# Redesigning a minibinder for a Chloroflexota nucleic acid-binding protein

Target, a nucleic acid-binding protein from Chloroflexota: MNLRYGSLRSCISCGLKVHKDQLLRLVSNAPGEVKLDRTGKHPGRGAYLCNKGECWESGLKKNRLERTLRVNISTVNKNMILQEIAASV

Starting binder: SDDNDDDDVISFMIRVIIAIKAMISAIARSRKASARTKRRVLRMAKKAIKSEMKRFRANSPSKEKQKEARSFAKMKMIRAKRILRKLS

This is the structural model for those sequences.
């Protein structure tokens, strides 16, 4: 699928609006389970973050991700998300 | 409250990731980094993580949160050392 301008998304942390391919996408996979969506194809509401530490921190703290996805997110789940993000290191 | 403890663990984890990424980037920029350079960069990363753990413990986190933080840092350092071996 070719890149299109209508695919812009905003980082929930800093508000930067760029093509969704330049952002990390987090989705609710099941009740109580939020995960990194590497393909962009997972159905449902997504939350988007810049792939940088200050945006991870702001997005994962103070219930910001929870409010965006309208779900509860445990610290264990956030640990798993951070492990997935760190896997690209 | 409990939300602050969770946020402190998340902050710690993020700072460990940042230290590890900085270490890997420093080695990757020098494709032929010497063993001496790799050891120095590893020491710097270990020192940064030790400093972050000290800061985290100063917030009086529960024993469970301390175990979680130690396990995370240990696993990330092990994985990072493996990556660095492949870059040489």
């Amino acid at each position: 699928m070719n890149l299109r301008y209508g695919s812009l998304r905003s980082c929930i942390s800093c508000g930067l609006k760029v093509h969704k391919d330049q952002l990390l996408r987090l989705v609710s996979n099941a009740p109580g389970e939020v995960k990194l969506d590497r393909t962009g194809k997972h159905p449902g509401r997504g939350a988007y973050l810049c792939n940088k530490g200050e945006c991870w921190e702001s997005g994962l703290k103070k219930n910001r991700l929870e409010r965006t996805l309208r779900v509860n997110i445990s610290t264990v789940n956030k640990n798993m998300i951070l492990q997935e993000i760190a896997a690209s290191v | 409250s409990d939300d602050n403890d969770d946020d402190d663990v998340i902050s710690f984890m993020i700072r460990v990731i940042i230290a590890i990424k900085a270490m890997i980037s420093a080695i990757a920029r020098s494709r032929k980094a010497s063993a001496r350079t790799k050891r120095r960069v590893l020491r710097m990363a270990k020192k940064a993580i030790k400093s972050e753990m000290k800061r985290f413990r100063a917030n009086s986190p529960s024993k469970e949160k301390q175990k979680e933080a130690r396990s995370f840092a240990k696993m990330k350092m092990i994985r990072a050392k493996r990556i660095l071996r492949k870059l040489s």

All structures here are computed, and every binding outcome is a prediction drawn from a modeled interface, not a measurement.

## E68M

Q: What does E68M do in the binder's helix 3?

A: Predicted affinity increases. Glu68 only grazes target Thr75, whereas Met68 rests against it, probably because an uncharged, greasy chain suits threonine's methyl group. This mutant becomes the current lead.

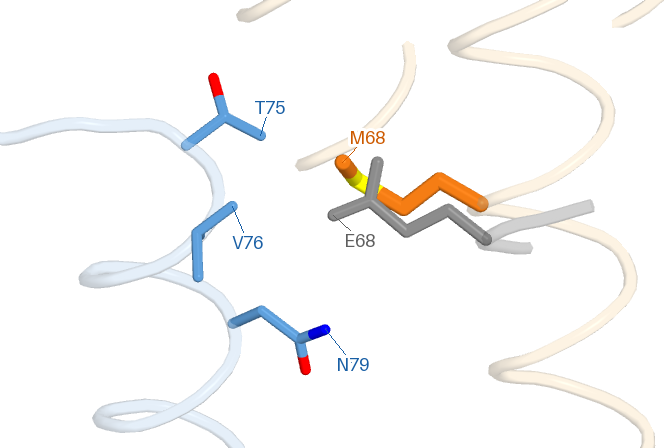
E68M near Thr75, Val76 and Asn79, with the old side chain gray, the new one orange and target residues blue. These views use one predicted model apiece and draw its polar contacts as dashes; the description keeps to bonds found in a majority of the models.

## I83K

Q: How does I83K, also in helix 3, fare?

A: Predicted affinity holds steady. Lys83 turns a faint contact with target Val89 into a backbone hydrogen bond, but binder Arg79 leaves target Ala87, perhaps offsetting it. The current lead stays.

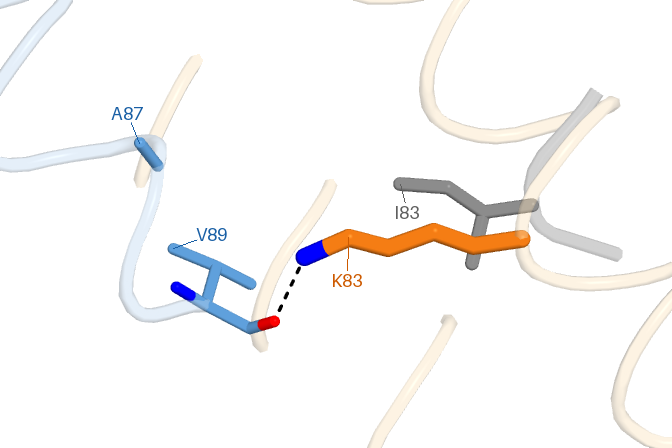
I83K beside target Ala87 and Val89.

## R79L

Q: What follows from R79L in the same helix?

A: There is no real predicted change. Arg79 lies against target Ala87, while the shorter Leu79 just brushes Ala86, suggesting that arginine's contact contributes little. The replacement is set aside.

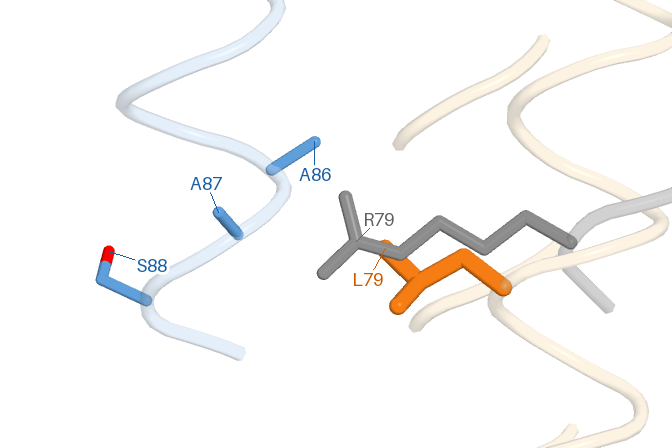
R79L near target Ala86, Ala87 and Ser88.

## D6E

Q: What happens with D6E in helix 1?

A: The result is a predicted gain. Asp6 hydrogen-bonds to target Thr75. Glu6 keeps that bond, adds one to Thr75's backbone and forms a salt bridge with target Lys78. The extra reach seems to outweigh sitting near the target's like-charged Glu66. D6E joins the current lead.

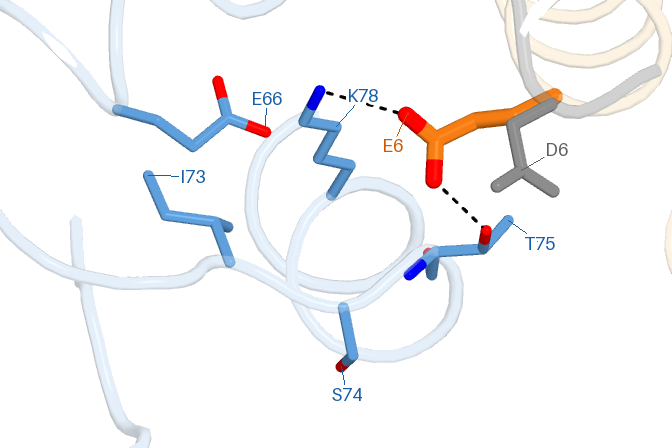
D6E among target Glu66, Thr75 and Lys78.

## V9F and K76M

Q: How do V9F in helix 1 and K76M in helix 3 perform together?

A: Predicted affinity increases. Val9 hardly reaches target Thr75, but the larger Phe9 covers both Thr75 and Asn79. Met76 keeps lysine's contact with target Ala86 without bringing a charge to that nonpolar side chain. Either could be responsible, and both are carried forward.

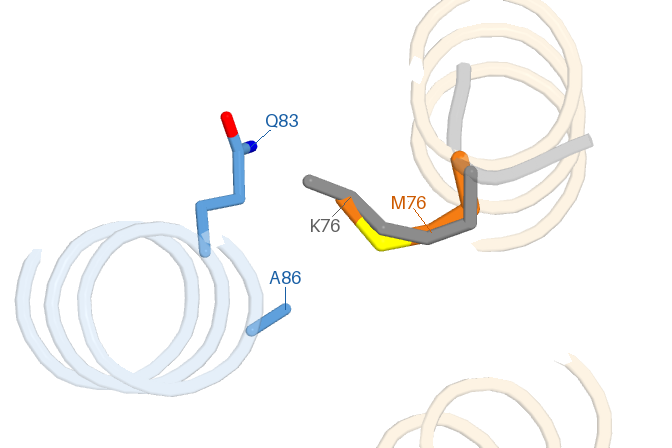
K76M beside target Gln83 and Ala86.

## E6K

Q: What does reversing a charge with E6K do?

A: It brings a predicted loss. Glu6 bonds to target Thr75 and pairs with Lys78, whereas Lys6 finds no lasting partner, plausibly because Lys78 repels it. The current lead keeps Glu6.

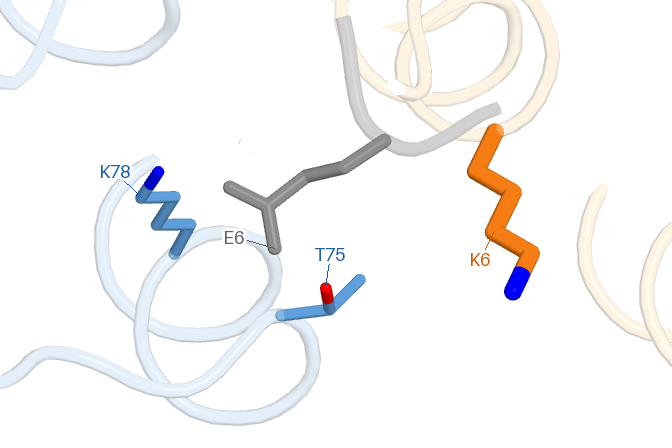
E6K near target Thr75 and Lys78.

## D7S and F72L

Q: What about D7S in helix 1 with F72L in helix 3?

A: Predicted affinity decreases sharply. Ser7 hydrogen-bonds to target Lys61, which Asp7 leans against, and Leu72 meets target Gln83 as Phe72 does. These contacts don't explain the drop, though losing a negative charge or a broad ring might. Neither is kept.

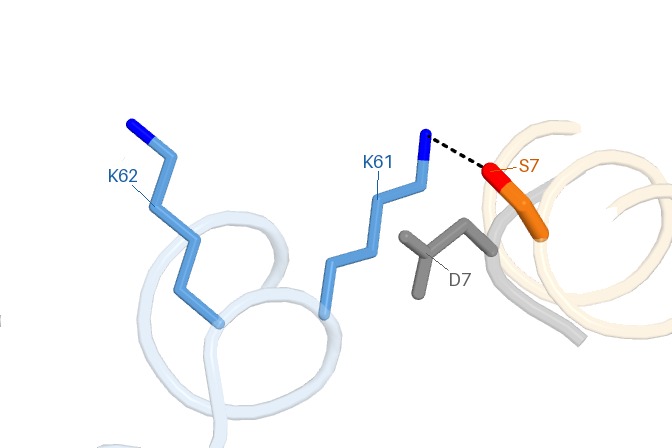
D7S beside target Lys61 and Lys62.

## I17V and I24Q

Q: How does helix 1 take I17V and I24Q?

A: The prediction is essentially unchanged. Val17 retains isoleucine's hydrophobic contacts with target Trp56, Leu82 and Ala86. Position 24 stays marginal, shifting from target Val89 toward Ala86 and Ser88. Binder Glu6 loses its salt bridge while Lys21 gains contacts, possibly compensating. The current lead stands.

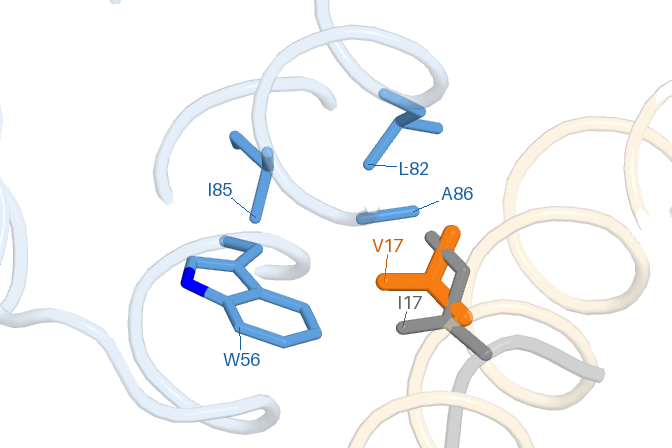
I17V against target Trp56, Leu82, Ile85 and Ala86.

## K21H

Q: What is the effect of K21H in helix 1?

A: Predicted affinity stays level. Lysine and histidine both sit against Val89, the last residue of the target sequence, so this spot appears tolerant. Lys21 remains.

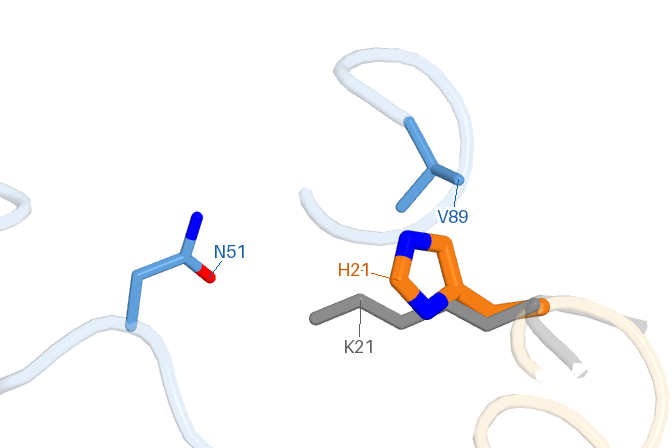
K21H near target Asn51 and Val89.

## D7N and M13W

Q: What comes of pairing D7N and M13W in helix 1?

A: A large predicted loss follows. Asn7 still touches target Lys61, but without aspartate's charge. Trp13 adds target Gln83 to methionine's partners, Asn79 and Leu82, while binder Phe9 and Lys65 lose target Thr75. Bulk or lost charge could be at fault, and both replacements are dropped.

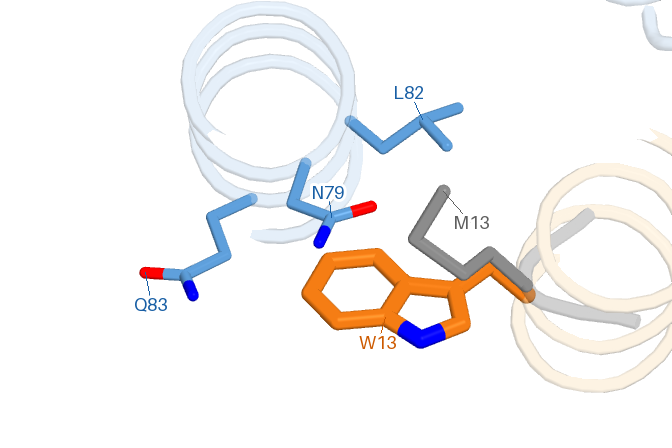
M13W against target Asn79, Leu82 and Gln83.

## M68H

Q: How does M68H in helix 3 compare?

A: Predicted affinity decreases steeply. Met68 now nestles against target Thr75 and Val76, whereas His68 only skims them and Asn79. Like the original glutamate, polar histidine seems poorly matched to this methyl-bearing patch. Met68 stays.

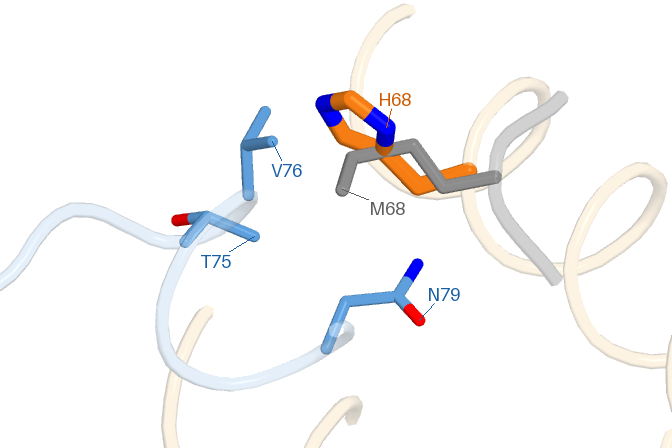
M68H near target Thr75, Val76 and Asn79.

## I14L

Q: What does swapping isomers with I14L do in helix 1?

A: It causes a large predicted loss. Ile14 fits among target Gly53, Trp56, Glu57 and Leu82. Leu14 misses Leu82, and nearby binder Ile17 loses target Trp56. Leucine branches farther from the backbone, so shape is the likely cause. The mutant is discarded.

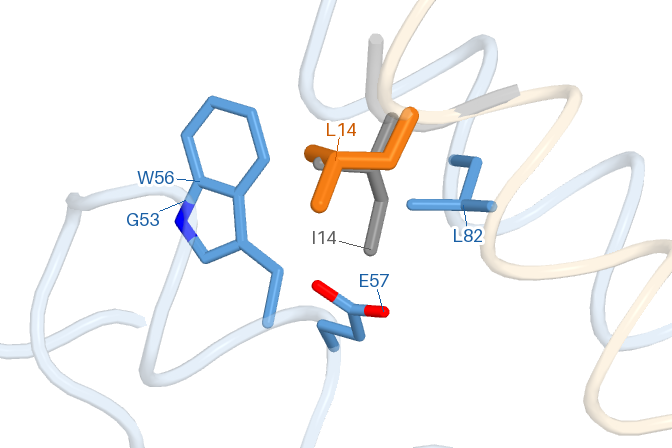
I14L among target Gly53, Trp56, Glu57 and Leu82.

## S71A

Q: What happens with S71A in helix 3?

A: Predicted affinity hardly moves. Neither serine nor alanine makes a consistent contact with the target here, so the current lead is left alone.

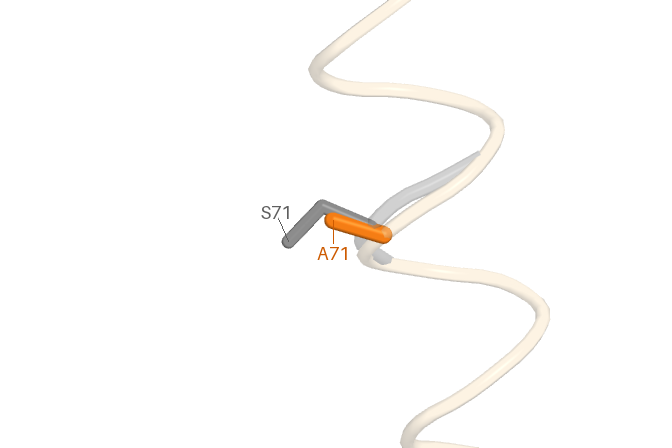
S71A, with no target residue close enough to draw.

## E6R and F9H

Q: How do E6R and F9H fare in helix 1?

A: Predicted affinity decreases markedly. Arg6 gives up glutamate's bonds to target Thr75 and Lys78, scarcely reaching Thr75. His9 stays against Thr75 and hydrogen-bonds to target Asn79, but binder Met68 loses target Thr75 and Val76. The result echoes E6K, although His9 may share the blame. Neither is retained.

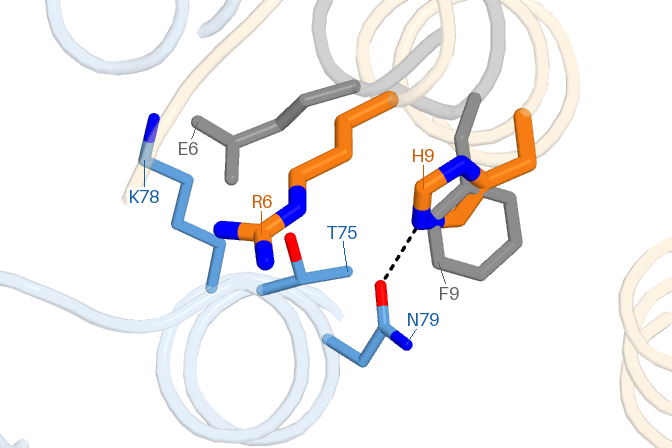
E6R and F9H near target Thr75, Lys78 and Asn79.

## I10W

Q: What does I10W do in helix 1?

A: The predicted loss is large. Ile10 lies against target Leu60 and Lys61. Trp10 also reaches Lys78, Asn79 and Leu82, hydrogen-bonding to Asn79, but binder Glu6 loses its bonds to target Thr75 and Lys78. The big ring may disturb its neighbors more than it helps. Ile10 stays.

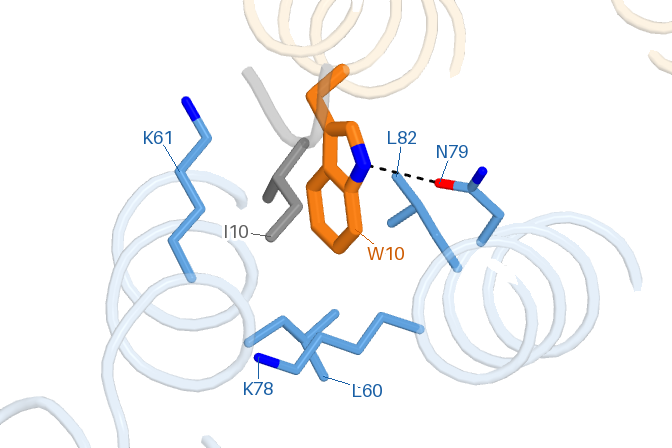
I10W among target Leu60, Lys61, Lys78, Asn79 and Leu82.

## E6Y and M76Y

Q: What follows from E6Y in helix 1 plus M76Y in helix 3?

A: Predicted affinity decreases substantially. Tyr6 touches target Thr75 but forms neither glutamate's hydrogen bond nor its salt bridge with target Lys78. Tyr76 meets target Ala86 just as methionine does. The contacts point toward position 6 without isolating it, and the pair is rejected.

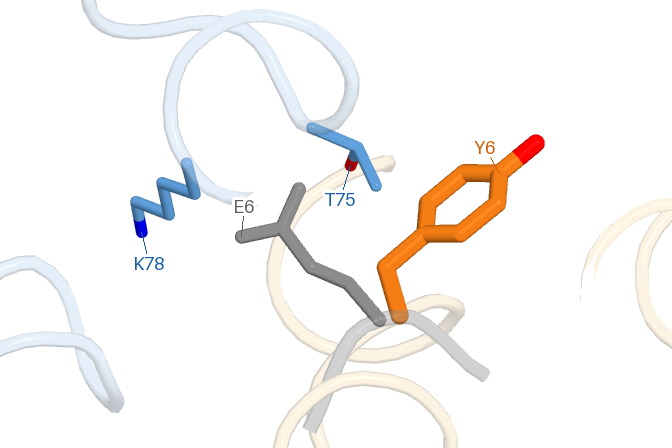
E6Y beside target Thr75 and Lys78.

## I14V and R79L

Q: How does I14V in helix 1 combine with R79L in helix 3?

A: They yield a predicted gain. Val14, branched near the backbone like isoleucine, keeps target Gly53, Trp56, Glu57 and Leu82, and its smaller size may let the helix settle closer. Leu79 trades arginine's hydrogen bond to the target's Gln83 backbone for nonpolar contact with Ala86 and Ala87. R79L alone was neutral, but in an earlier design, so the credit remains uncertain. Both enter the current lead.

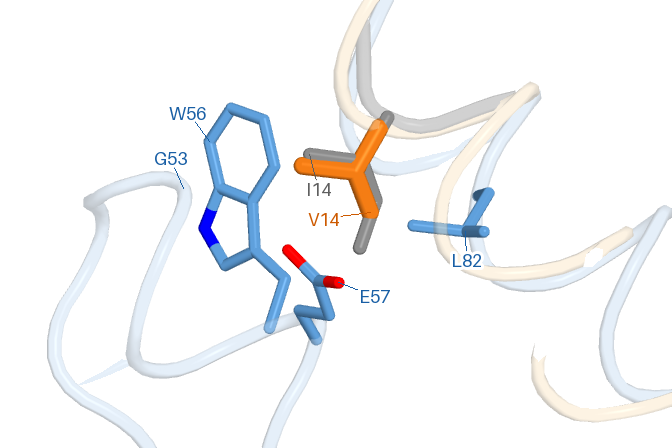
I14V among target Gly53, Trp56, Glu57 and Leu82.

## I10M and M76L

Q: What about I10M in helix 1 with M76L in helix 3?

A: A large predicted loss results. Met10 keeps target Leu60 and Lys61 but trades Glu57 for Lys78 and Leu82, possibly crowding binder Glu6. Met76 lies along target Gln83 and Ala86, while the shorter Leu76 only grazes Ala86. Either shift could matter, and neither replacement is kept.

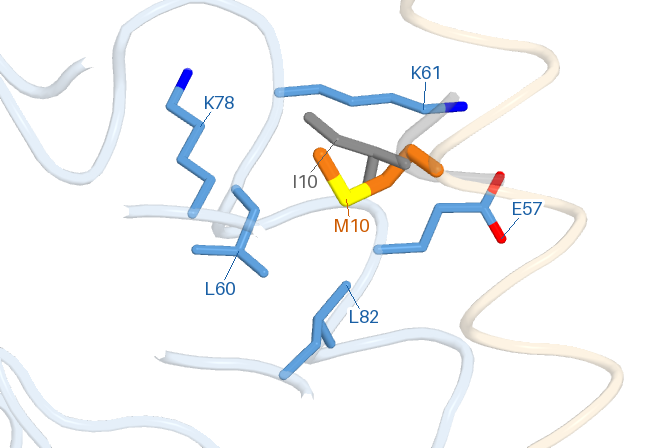
I10M among target Glu57, Leu60, Lys61, Lys78 and Leu82.

## The final design

The best design overall carries D6E, V9F, I14V, E68M, K76M and R79L. Its predicted affinity is far above that of the start, and its interface is modeled with confidence.

Final binder: SDDNDEDDFISFMVRVIIAIKAMISAIARSRKASARTKRRVLRMAKKAIKSEMKRFRANSPSKEKQKMARSFAKMMMILAKRILRKLS

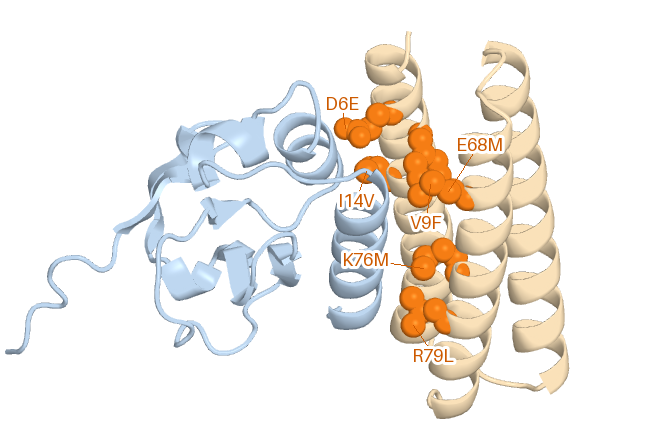
The final complex, with the target pale blue, the binder pale orange and side chains that differ from the start as orange spheres.

## What this target wants

The predictions favor a compact hydrophobic stripe on the binder's helix 1: Ile10 against target Leu60 and Lys61, Met13 against Asn79 and Leu82, and valine or isoleucine at positions 14 and 17 against Trp56 and Leu82. Nearby, they favor Glu6 reaching target Thr75 and Lys78, with Asp7 beside Lys61. Binder Ser11, never varied, hydrogen-bonds to target Glu57 and Lys61.

Around this stripe, nonpolar side chains are preferred: Met68 on target Thr75 and Val76, and, with evidence only from paired replacements, Phe9 on Thr75, Phe72 and Met76 along Gln83, and Leu79 on Ala86 and Ala87. Binder positions 21, 24, 71 and 83 seem tolerant of the changes tried.

The predictions argue against a positive charge at position 6, tryptophan at 10, leucine at 14 and histidine at 68. Less certainly, they also disfavor removing Asp7's charge or enlarging Met13. Fit appears to matter more to this target than extra contact.